Our target is a glyoxalase-like domain protein from Planctomycetota, with this sequence: MKLHHIGVPVKEKMPDMMNFEPIKCWATDPETTPGRVEYLFFEPGSPITEPVTSVPHLAYRVDNFQEAIQGKQCVVGPMEVVPGLWIGFFWEDGNLIEYHEVPKA

The binder is a nanobody, numbered sequentially along its chain, and it starts as: EVQLVESGGGLVQAGGSLRLFCAASGFTFSDYYMAWLRQAPGKRREWVALINPVGSTEYADSVKDRFTISRDNAKNTVSLQMNSLKPEDTAIYFCARFDHLSFGLWGQGTQVTVSS

Predicted complex (target, then binder):
């Protein structure tokens, strides 16, 4: 697994955010920020809930989501955000951790 | 190194059709979701269509049933078939690489203008 980004929730939309309608969120592009930080604003009614909406998280891309989350208790998810994109959030050693998987062709 | 080059835009009358193309290079194309975004004058850039590495798709509600995204992994291309065009579809259209929740834009886009 590899660290993909650091997710940082914010209380207001930022000018450079893009809307991702399927989960009612606005996000910056971690490719354009130092340290691969993804700033996130979640609209009311988003399927992404506390603690993710207020606590920064470390996000890892994994090759097999079901194997990677085995034995972990997700506090948000597991969920399929768009076809083939699985995400899940859990606590580990006092940190909020995200695993996500994308399909391979 | 990453390059996305959009083409196929133009002027079309309302009710018409247009097909956009995107040529991709500089990355392992078949590993990524690809997307089309658009930006109308004075508006924020918005997501339009998404296609995953194996061909599954998702659309914004405003274009559902009118637009079709497709990809050719052998040619590293993405296309967008736009039918039943409306003046509200007038925008610069961008091909994007989608990674997690983020859209990467490397091209200049292609202008689509729909006259009433």
């Amino acid at each position: 697994m590899k660290l993909h980004h650091i997710g940082v929730p914010v209380k207001e939309k930022m000018p450079d955010m893009m809307n991702f309608e399927p989960i009612k969120c606005w996000a910056t592009d971690p490719e354009t920020t130092p340290g691969r930080v993804e700033y996130l604003f979640f609209e009311p009614g988003s399927p992404i809930t506390e603690p993710v909406t207020s606590v920064p998280h470390l996000a890892y891309r994994v090759d097999n989501f079901q194997e990677a989350i085995q034995g972990k208790q997700c506090v948000v998810g597991p969920m399929e955000v768009v076809p083939g994109l699985w995400i899940g959030f859990f606590w580990e050693d006092g940190n909020l951790i995200e695993y996500h998987e994308v399909p391979k062709a | 190194e990453v390059q996305l080059v959009e083409s196929g835009g133009g002027l079309v009358q309302a009710g018409g059709s247009l097909r956009l193309f995107c040529a991709a290079s500089g990355f392992t194309f078949s590993d990524y979701y690809m997307a089309w975004l658009r930006q109308a004058p004075g508006k924020r850039r918005e997501w339009v269509a998404l296609i995953n590495p194996v061909g599954s798709t998702e659309y914004a509600d405003s274009v559902k049933d009118r637009f079709t995204i497709s990809r050719d992994n052998a040619k590293n291309t993405v296309s967008l078939q736009m039918n039943s065009l409306k003046p509200e579809d007038t925008a610069i259209y961008f091909c994007a690489r989608f990674d997690h929740l983020s859209f990467g834009l490397w091209g200049q886009g292609t202008q689509v203008t729909v006259s009433s």

The site combines strands and loops. On the target, M18, F20, I23, V82 and L85 offer hydrophobic surface, H4, H5, E38, E98 and H100 form a polar group, and D29 and E31 make one loop acidic. The nanobody meets this surface with all three CDRs and some framework residues.

Nothing here comes from a binding experiment: every structure and every effect is a prediction. We compare each mutant with the best design so far, which we call the parent.

## Mutant 1: F98Q

We begin in CDR3 with F98Q, which ranks far lower than the parent. The phenylalanine rests against target F20, whereas glutamine only grazes it. New hydrogen bonds appear elsewhere, but binder Y33 loses target V102 and binder N52 loses target P103. In this setting, the ring may help seat the whole nanobody.

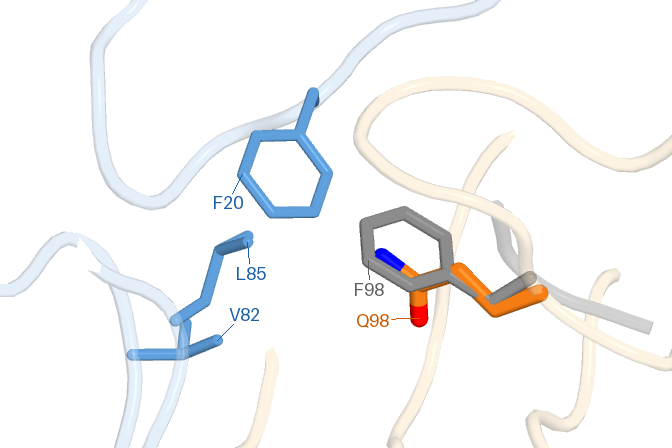
F98Q beside target F20, V82 and L85, with the old side chain gray, the new one orange and target residues blue. These views use one predicted model apiece and draw its polar contacts as dashes; only those that persist from model to model count as bonds in the text.

## Mutant 2: D99I+L101F

Next comes D99I+L101F, and it is predicted to bind better. The aspartate has a hydrogen bond to target H4 and a salt bridge to target R61, but sits near the like charge of E31. Isoleucine gives up all of that and lies along target D29, P30 and E31.

At binder position 101, leucine touches target F20 and I23. Phenylalanine reaches I23, C25, L40, V81 and I87, and its backbone hydrogen-bonds to target E38. Binder H100 and S102 also gain hydrogen bonds. Fuller hydrophobic packing and relief of repulsion are both plausible, though we cannot divide the credit. This becomes the parent.

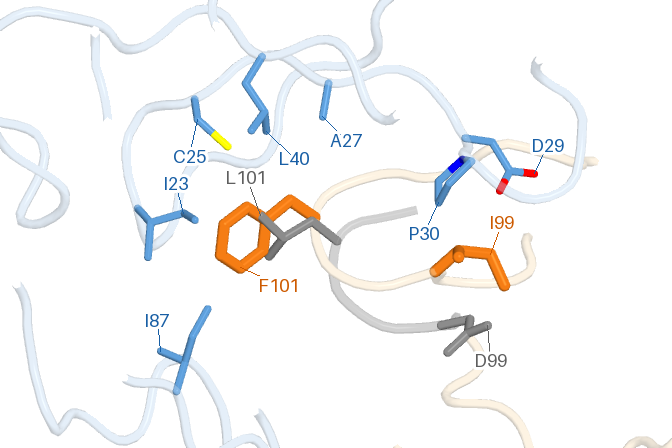
D99I+L101F with target I23, C25, A27, D29, P30, L40 and I87.

## Mutant 3: E58L+F98W

With E58L+F98W, the ranking hardly moves. In CDR2, the glutamate just brushes target P83, while leucine contacts P22, V82 and P83. Tryptophan keeps the phenylalanine's contacts with target F20 and L85 and adds V82, but binder H100 loses its packing against target E38. More contact brings no net gain, so we keep the parent.

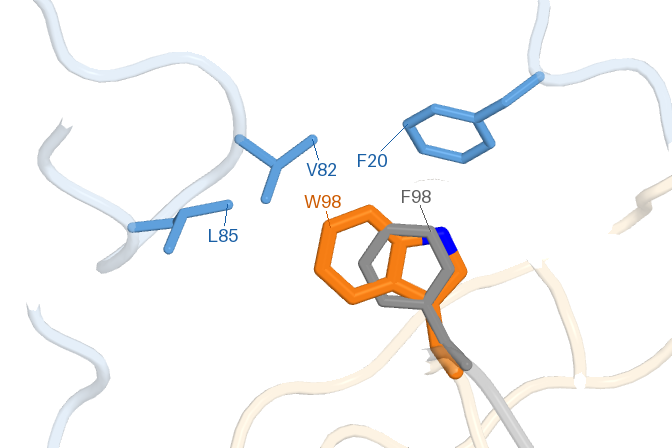
F98W next to target F20, V82 and L85.

## Mutant 4: F98W+S102R

For F98W+S102R, the predicted effect is strongly negative, and the model cannot place the nanobody reliably. In the parent, binder S102 lies against target A27 and T28 and hydrogen-bonds to the A27 backbone. Arginine may be too large there. We have just seen tryptophan accommodated, which points toward arginine without isolating it.

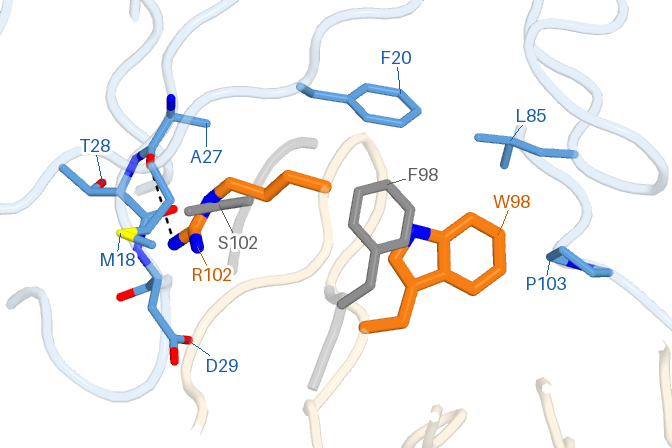
F98W+S102R near target F20, A27, T28, D29 and L85.

## Mutant 5: S102G

S102G also ranks far lower, again without a trustworthy pose. Glycine cannot crowd anything, so size is not the whole story. It removes the hydroxyl and loosens the backbone, suggesting that serine's bond to target A27, or its influence on the shape of CDR3, matters.

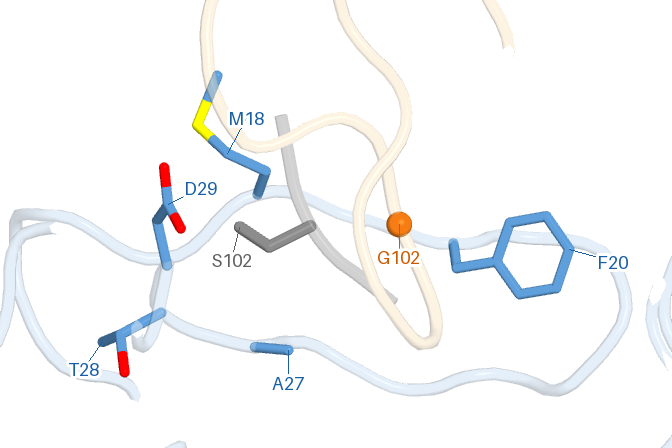
S102G alongside target A27, T28 and D29.

## Mutant 6: E58D+S102H

The pair E58D+S102H is predicted to bind much worse, and its placement is uncertain. Aspartate shortens a side chain that hardly reaches target P83, and histidine puts a ring where serine fits against target A27 and T28. The serine's loss is the likelier cause, though the changes are not separated.

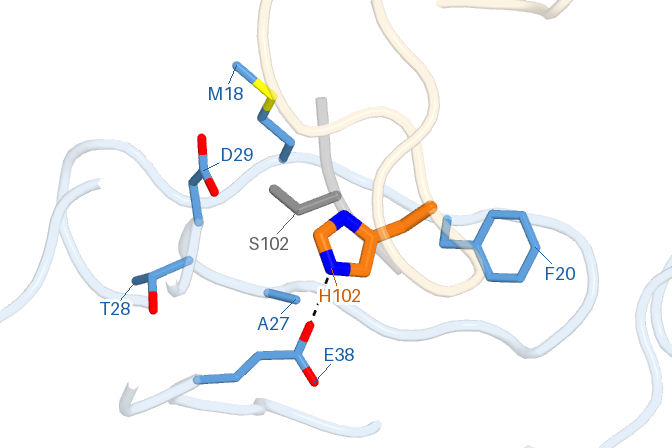
S102H near target A27, T28, D29 and E38.

## Mutant 7: E58L

Now we take E58L alone, and the predicted effect is positive. A marginal glutamate contact becomes leucine packing against target P22, V82 and P83, although binder F101 loses target V81. Prolines and valine offer nonpolar surface, which should suit leucine better than a charged group. Looking back, F98W apparently cancels this benefit in mutant 3. We carry E58L forward.

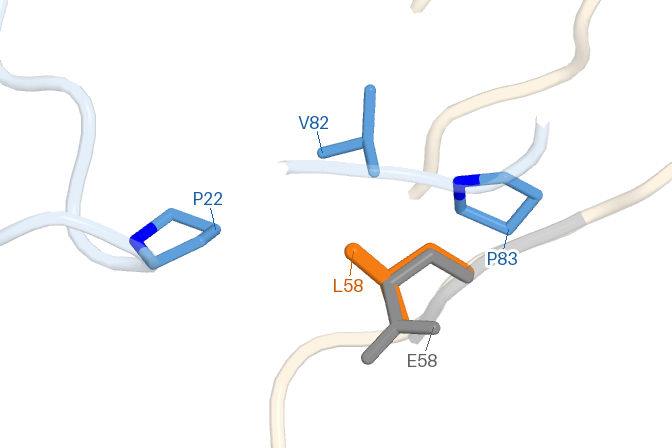
E58L with target P22, V82 and P83.

## Mutant 8: L50N

Staying in CDR2, L50N ranks far lower and yields no dependable complex. The parent's leucine sits against target V82. Asparagine is similar in size but polar, so the likely cost is an amide set against a surface that offers it no hydrogen bond.

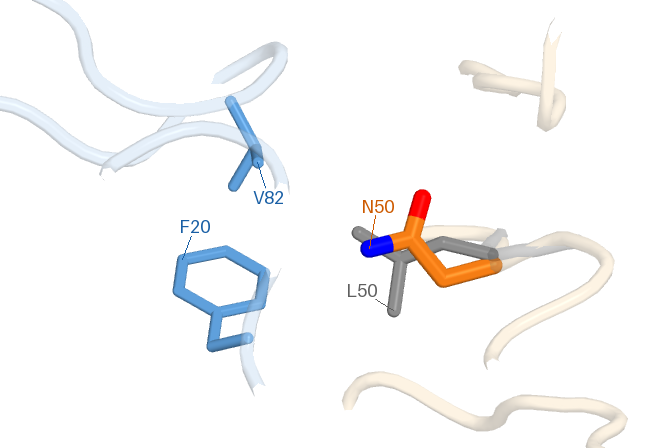
L50N laid onto the parent's pose, near target F20 and V82.

## Mutant 9: I99Y

Back in CDR3, I99Y is predicted to bind worse. Isoleucine lies against target P30 and E31, while tyrosine reaches instead to target H4, H100 and V102 and hydrogen-bonds to that H100. Meanwhile, binder F101 loses its hydrogen bond to target E38, and binder S102 loses its bond to target A27. The large ring seems to win new contacts at its neighbours' expense.

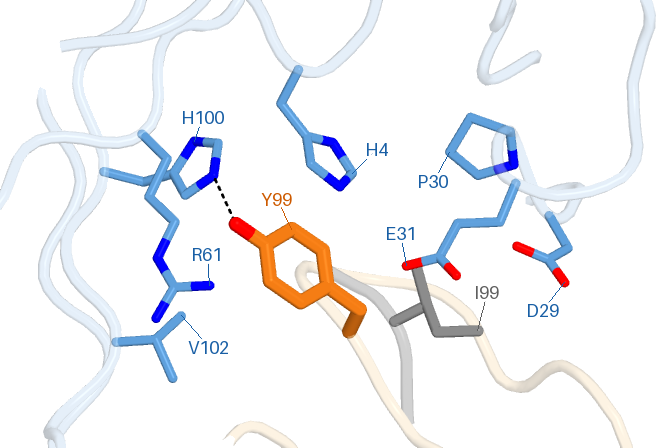
I99Y among target H4, D29, P30, E31, H100 and V102.

## Mutant 10: F103N

With F103N, the design ranks much lower. Phenylalanine covers target M18 and F20, but asparagine only skims M18 and N19. Binder F101 also loses target L40, and binder S102 loses its bond to target A27. The ring probably both buries hydrophobic surface and steadies the loop.

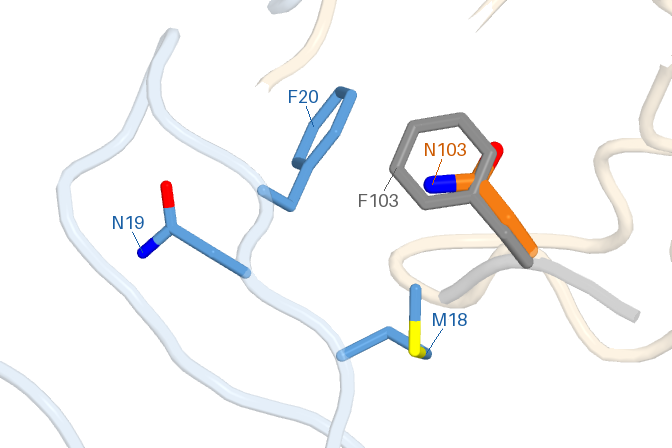
F103N beside target M18, N19 and F20.

## Mutant 11: H100K+S102Q

The predicted effect of H100K+S102Q is strongly negative, with no reliable pose to inspect. In the parent, binder H100 touches target H5, E38 and H100 and hydrogen-bonds to E38 and E98. Lysine might seem suited to those acids, but it lacks the ring's geometry. Since the serine beside target A27 is also replaced, we cannot judge lysine alone.

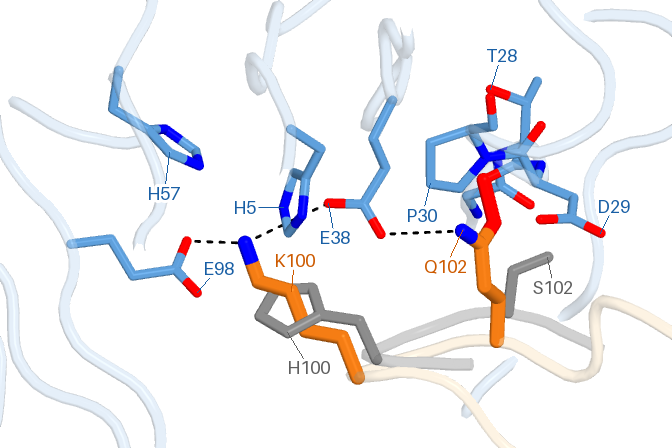
H100K+S102Q with target H5, A27, T28, E38 and E98.

## Mutant 12: V54L

V54L, in CDR2, is predicted to bind about as well as the parent. Valine touches target P103, and leucine extends to K104 and A105. These residues end the target chain, where extra contact may be too exposed or mobile to help. The valine stays.

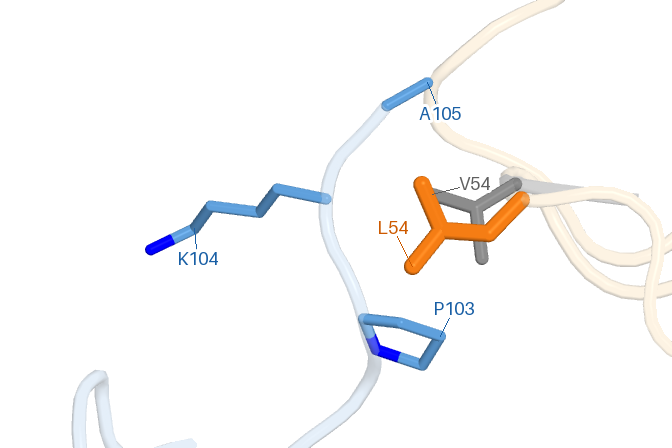
V54L alongside target P103, K104 and A105.

## Mutant 13: F98Q

We return to F98Q, and this time it ranks higher. Phenylalanine contacts target F20 and L85, and glutamine keeps only F20. Binder W47 gains packing and a backbone hydrogen bond with target E21, while binder S102 loses target T28.

Why the reversal from mutant 1? The parent now carries E58L, D99I and L101F, whose added packing may make the ring dispensable and let the nanobody settle differently. The contacts do not fully explain it, but the same change clearly depends on its background. This is our new parent.

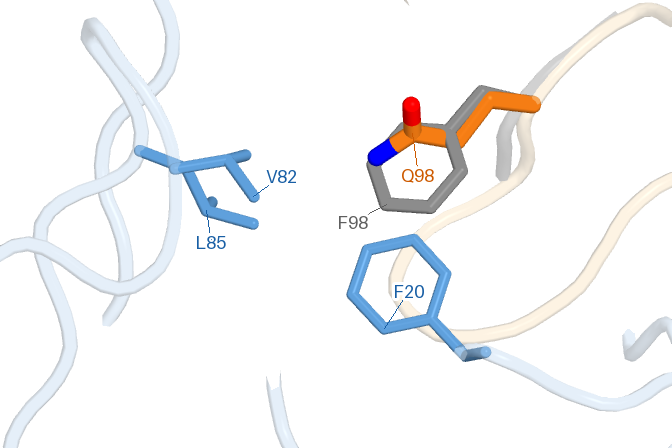
F98Q in the later parent, with target F20, V82 and L85.

## Mutant 14: F101I

F101I is predicted to bind far worse. Isoleucine keeps target F20 and I23, but loses C25, L40, V81, I87 and the backbone hydrogen bond to E38. The bond from binder W47 to target E21 goes too. Being hydrophobic is apparently not enough, because this pocket seems to need the ring's reach.

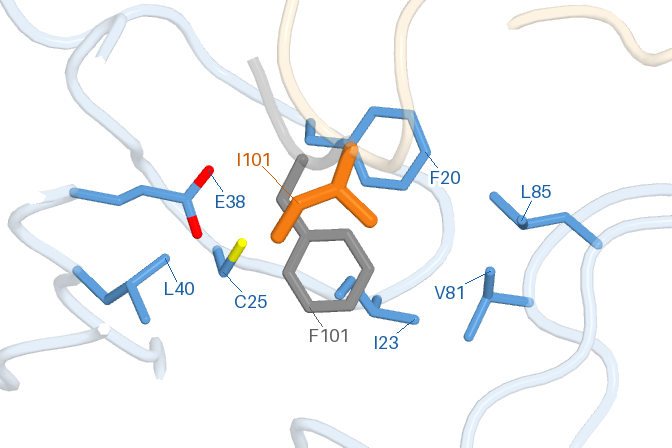
F101I with target F20, I23, C25, E38, L40 and V81.

## Mutant 15: L58M+F101I

Combining L58M+F101I gives a much lower rank as well. Methionine retains leucine's contacts with target P22, V82 and P83. Isoleucine touches target F20, I23, A27 and L40, yet still misses C25, V81, I87 and the E38 bond. F101I alone produces a large drop, so we need not blame methionine.

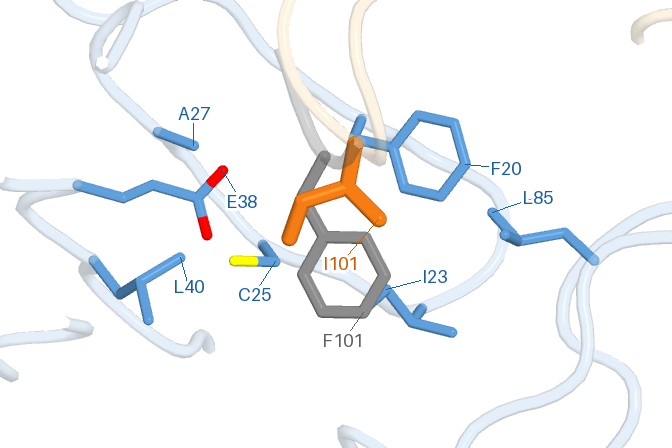
F101I in the double mutant, near target F20, I23, C25, A27 and L40.

## Mutant 16: Y33M

Moving to CDR1, Y33M has a large negative predicted effect. Tyrosine contacts target V82, P83, V102 and P103 and hydrogen-bonds to the backbone of P83 and L85. Methionine keeps just the valines. It can supply hydrophobic contact, but has no hydroxyl to engage that backbone, which probably explains much of the loss.

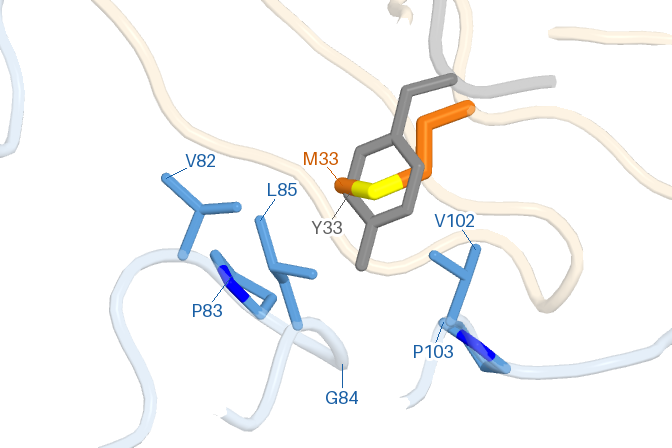
Y33M among target V82, P83, L85, V102 and P103.

## Mutant 17: N52K+T57I

N52K+T57I ranks far below the parent, and the model finds no convincing placement. Binder N52 hydrogen-bonds to the backbone of target P83 and touches P103, whereas binder T57 scarcely meets P83. A long lysine may be unable to reproduce the asparagine's close bond, though either change could contribute.

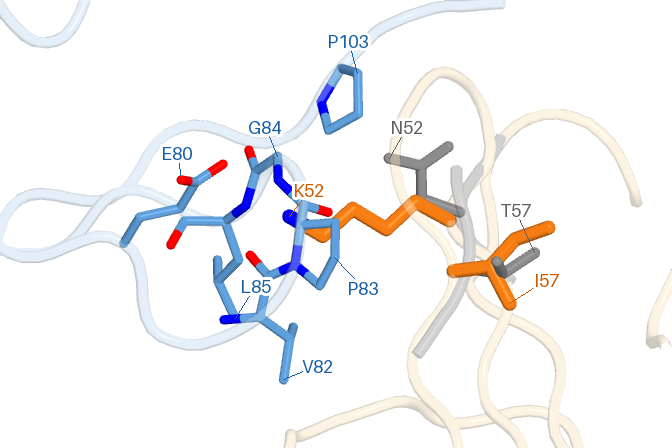
N52K+T57I laid onto the parent's pose, near target V82, P83, G84 and P103.

## Mutant 18: H100A

With H100A, the nanobody is predicted to bind much worse. Alanine makes only faint contact with target H4, H5 and E38, and the hydrogen bonds to target E38 and E98 disappear. This single change suggests that the histidine is a polar anchor in its own right.

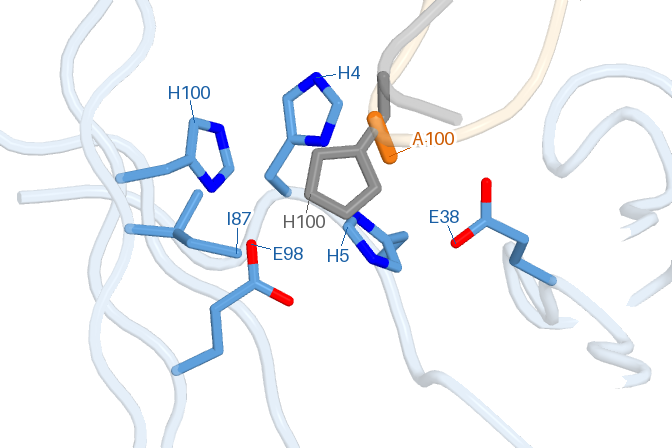
H100A facing target H4, H5, E38, E98 and H100.

## Mutant 19: Y33I+I99E

For Y33I+I99E, the ranking falls sharply and the pose is unresolved. Isoleucine at binder position 33 cannot make tyrosine's hydrogen bonds to target P83 and L85. Glutamate at position 99 brings negative charge back beside target D29 and E31. Both are plausible liabilities, and this mutant cannot separate them.

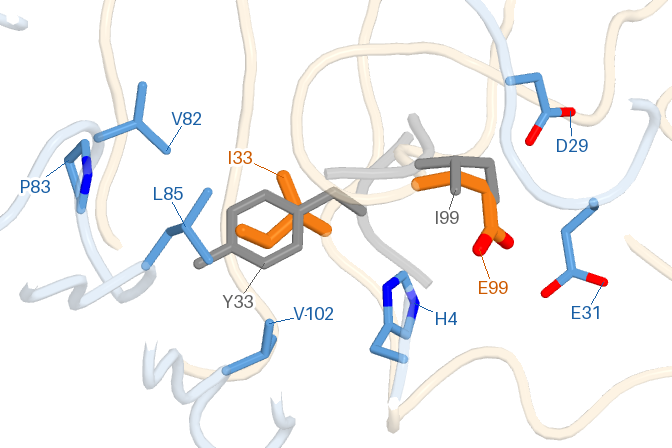
Y33I+I99E with target D29, E31, V82, P83, L85 and V102.

## What the target asks for

The best design overall is mutant 13, carrying E58L+F98Q+D99I+L101F. It ranks far higher than the start, and its interface is modelled with confidence.

Here is its sequence: EVQLVESGGGLVQAGGSLRLFCAASGFTFSDYYMAWLRQAPGKRREWVALINPVGSTLYADSVKDRFTISRDNAKNTVSLQMNSLKPEDTAIYFCARQIHFSFGLWGQGTQVTVSS

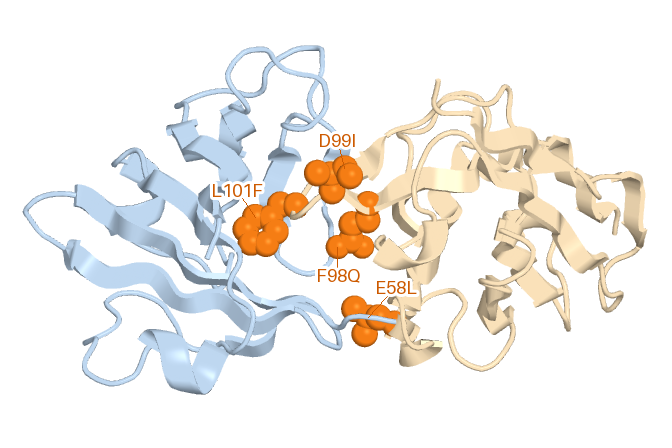
The final complex, with the target pale blue, the binder pale orange and the changed side chains as orange spheres.

So what do the predictions favor? In CDR3, they favor aromatic rings at F101, filling the hydrophobic pocket around target I23, C25, L40 and I87, and at F103, covering target M18 and F20. Alongside these, they favor precise polar contacts: binder H100 with target E38 and E98, and the small S102 with the backbone of target A27. Isoleucine is the preferred residue tested at binder position 99, beside the acidic loop, where tyrosine and probably acids are best avoided.

Around target V82 and P83, they favor nonpolar side chains at binder L50 and L58, together with backbone hydrogen bonding from binder Y33 and probably N52. Binder position 98 depends on context, with glutamine preferred only after the other retained changes are present.

The predictions argue against shrinking the aromatic anchors, putting polar groups against the hydrophobic patches, or replacing the histidine and serine in CDR3. They also give little reason to add bulk for its own sake, since a larger side chain can touch more of this target without improving predicted binding.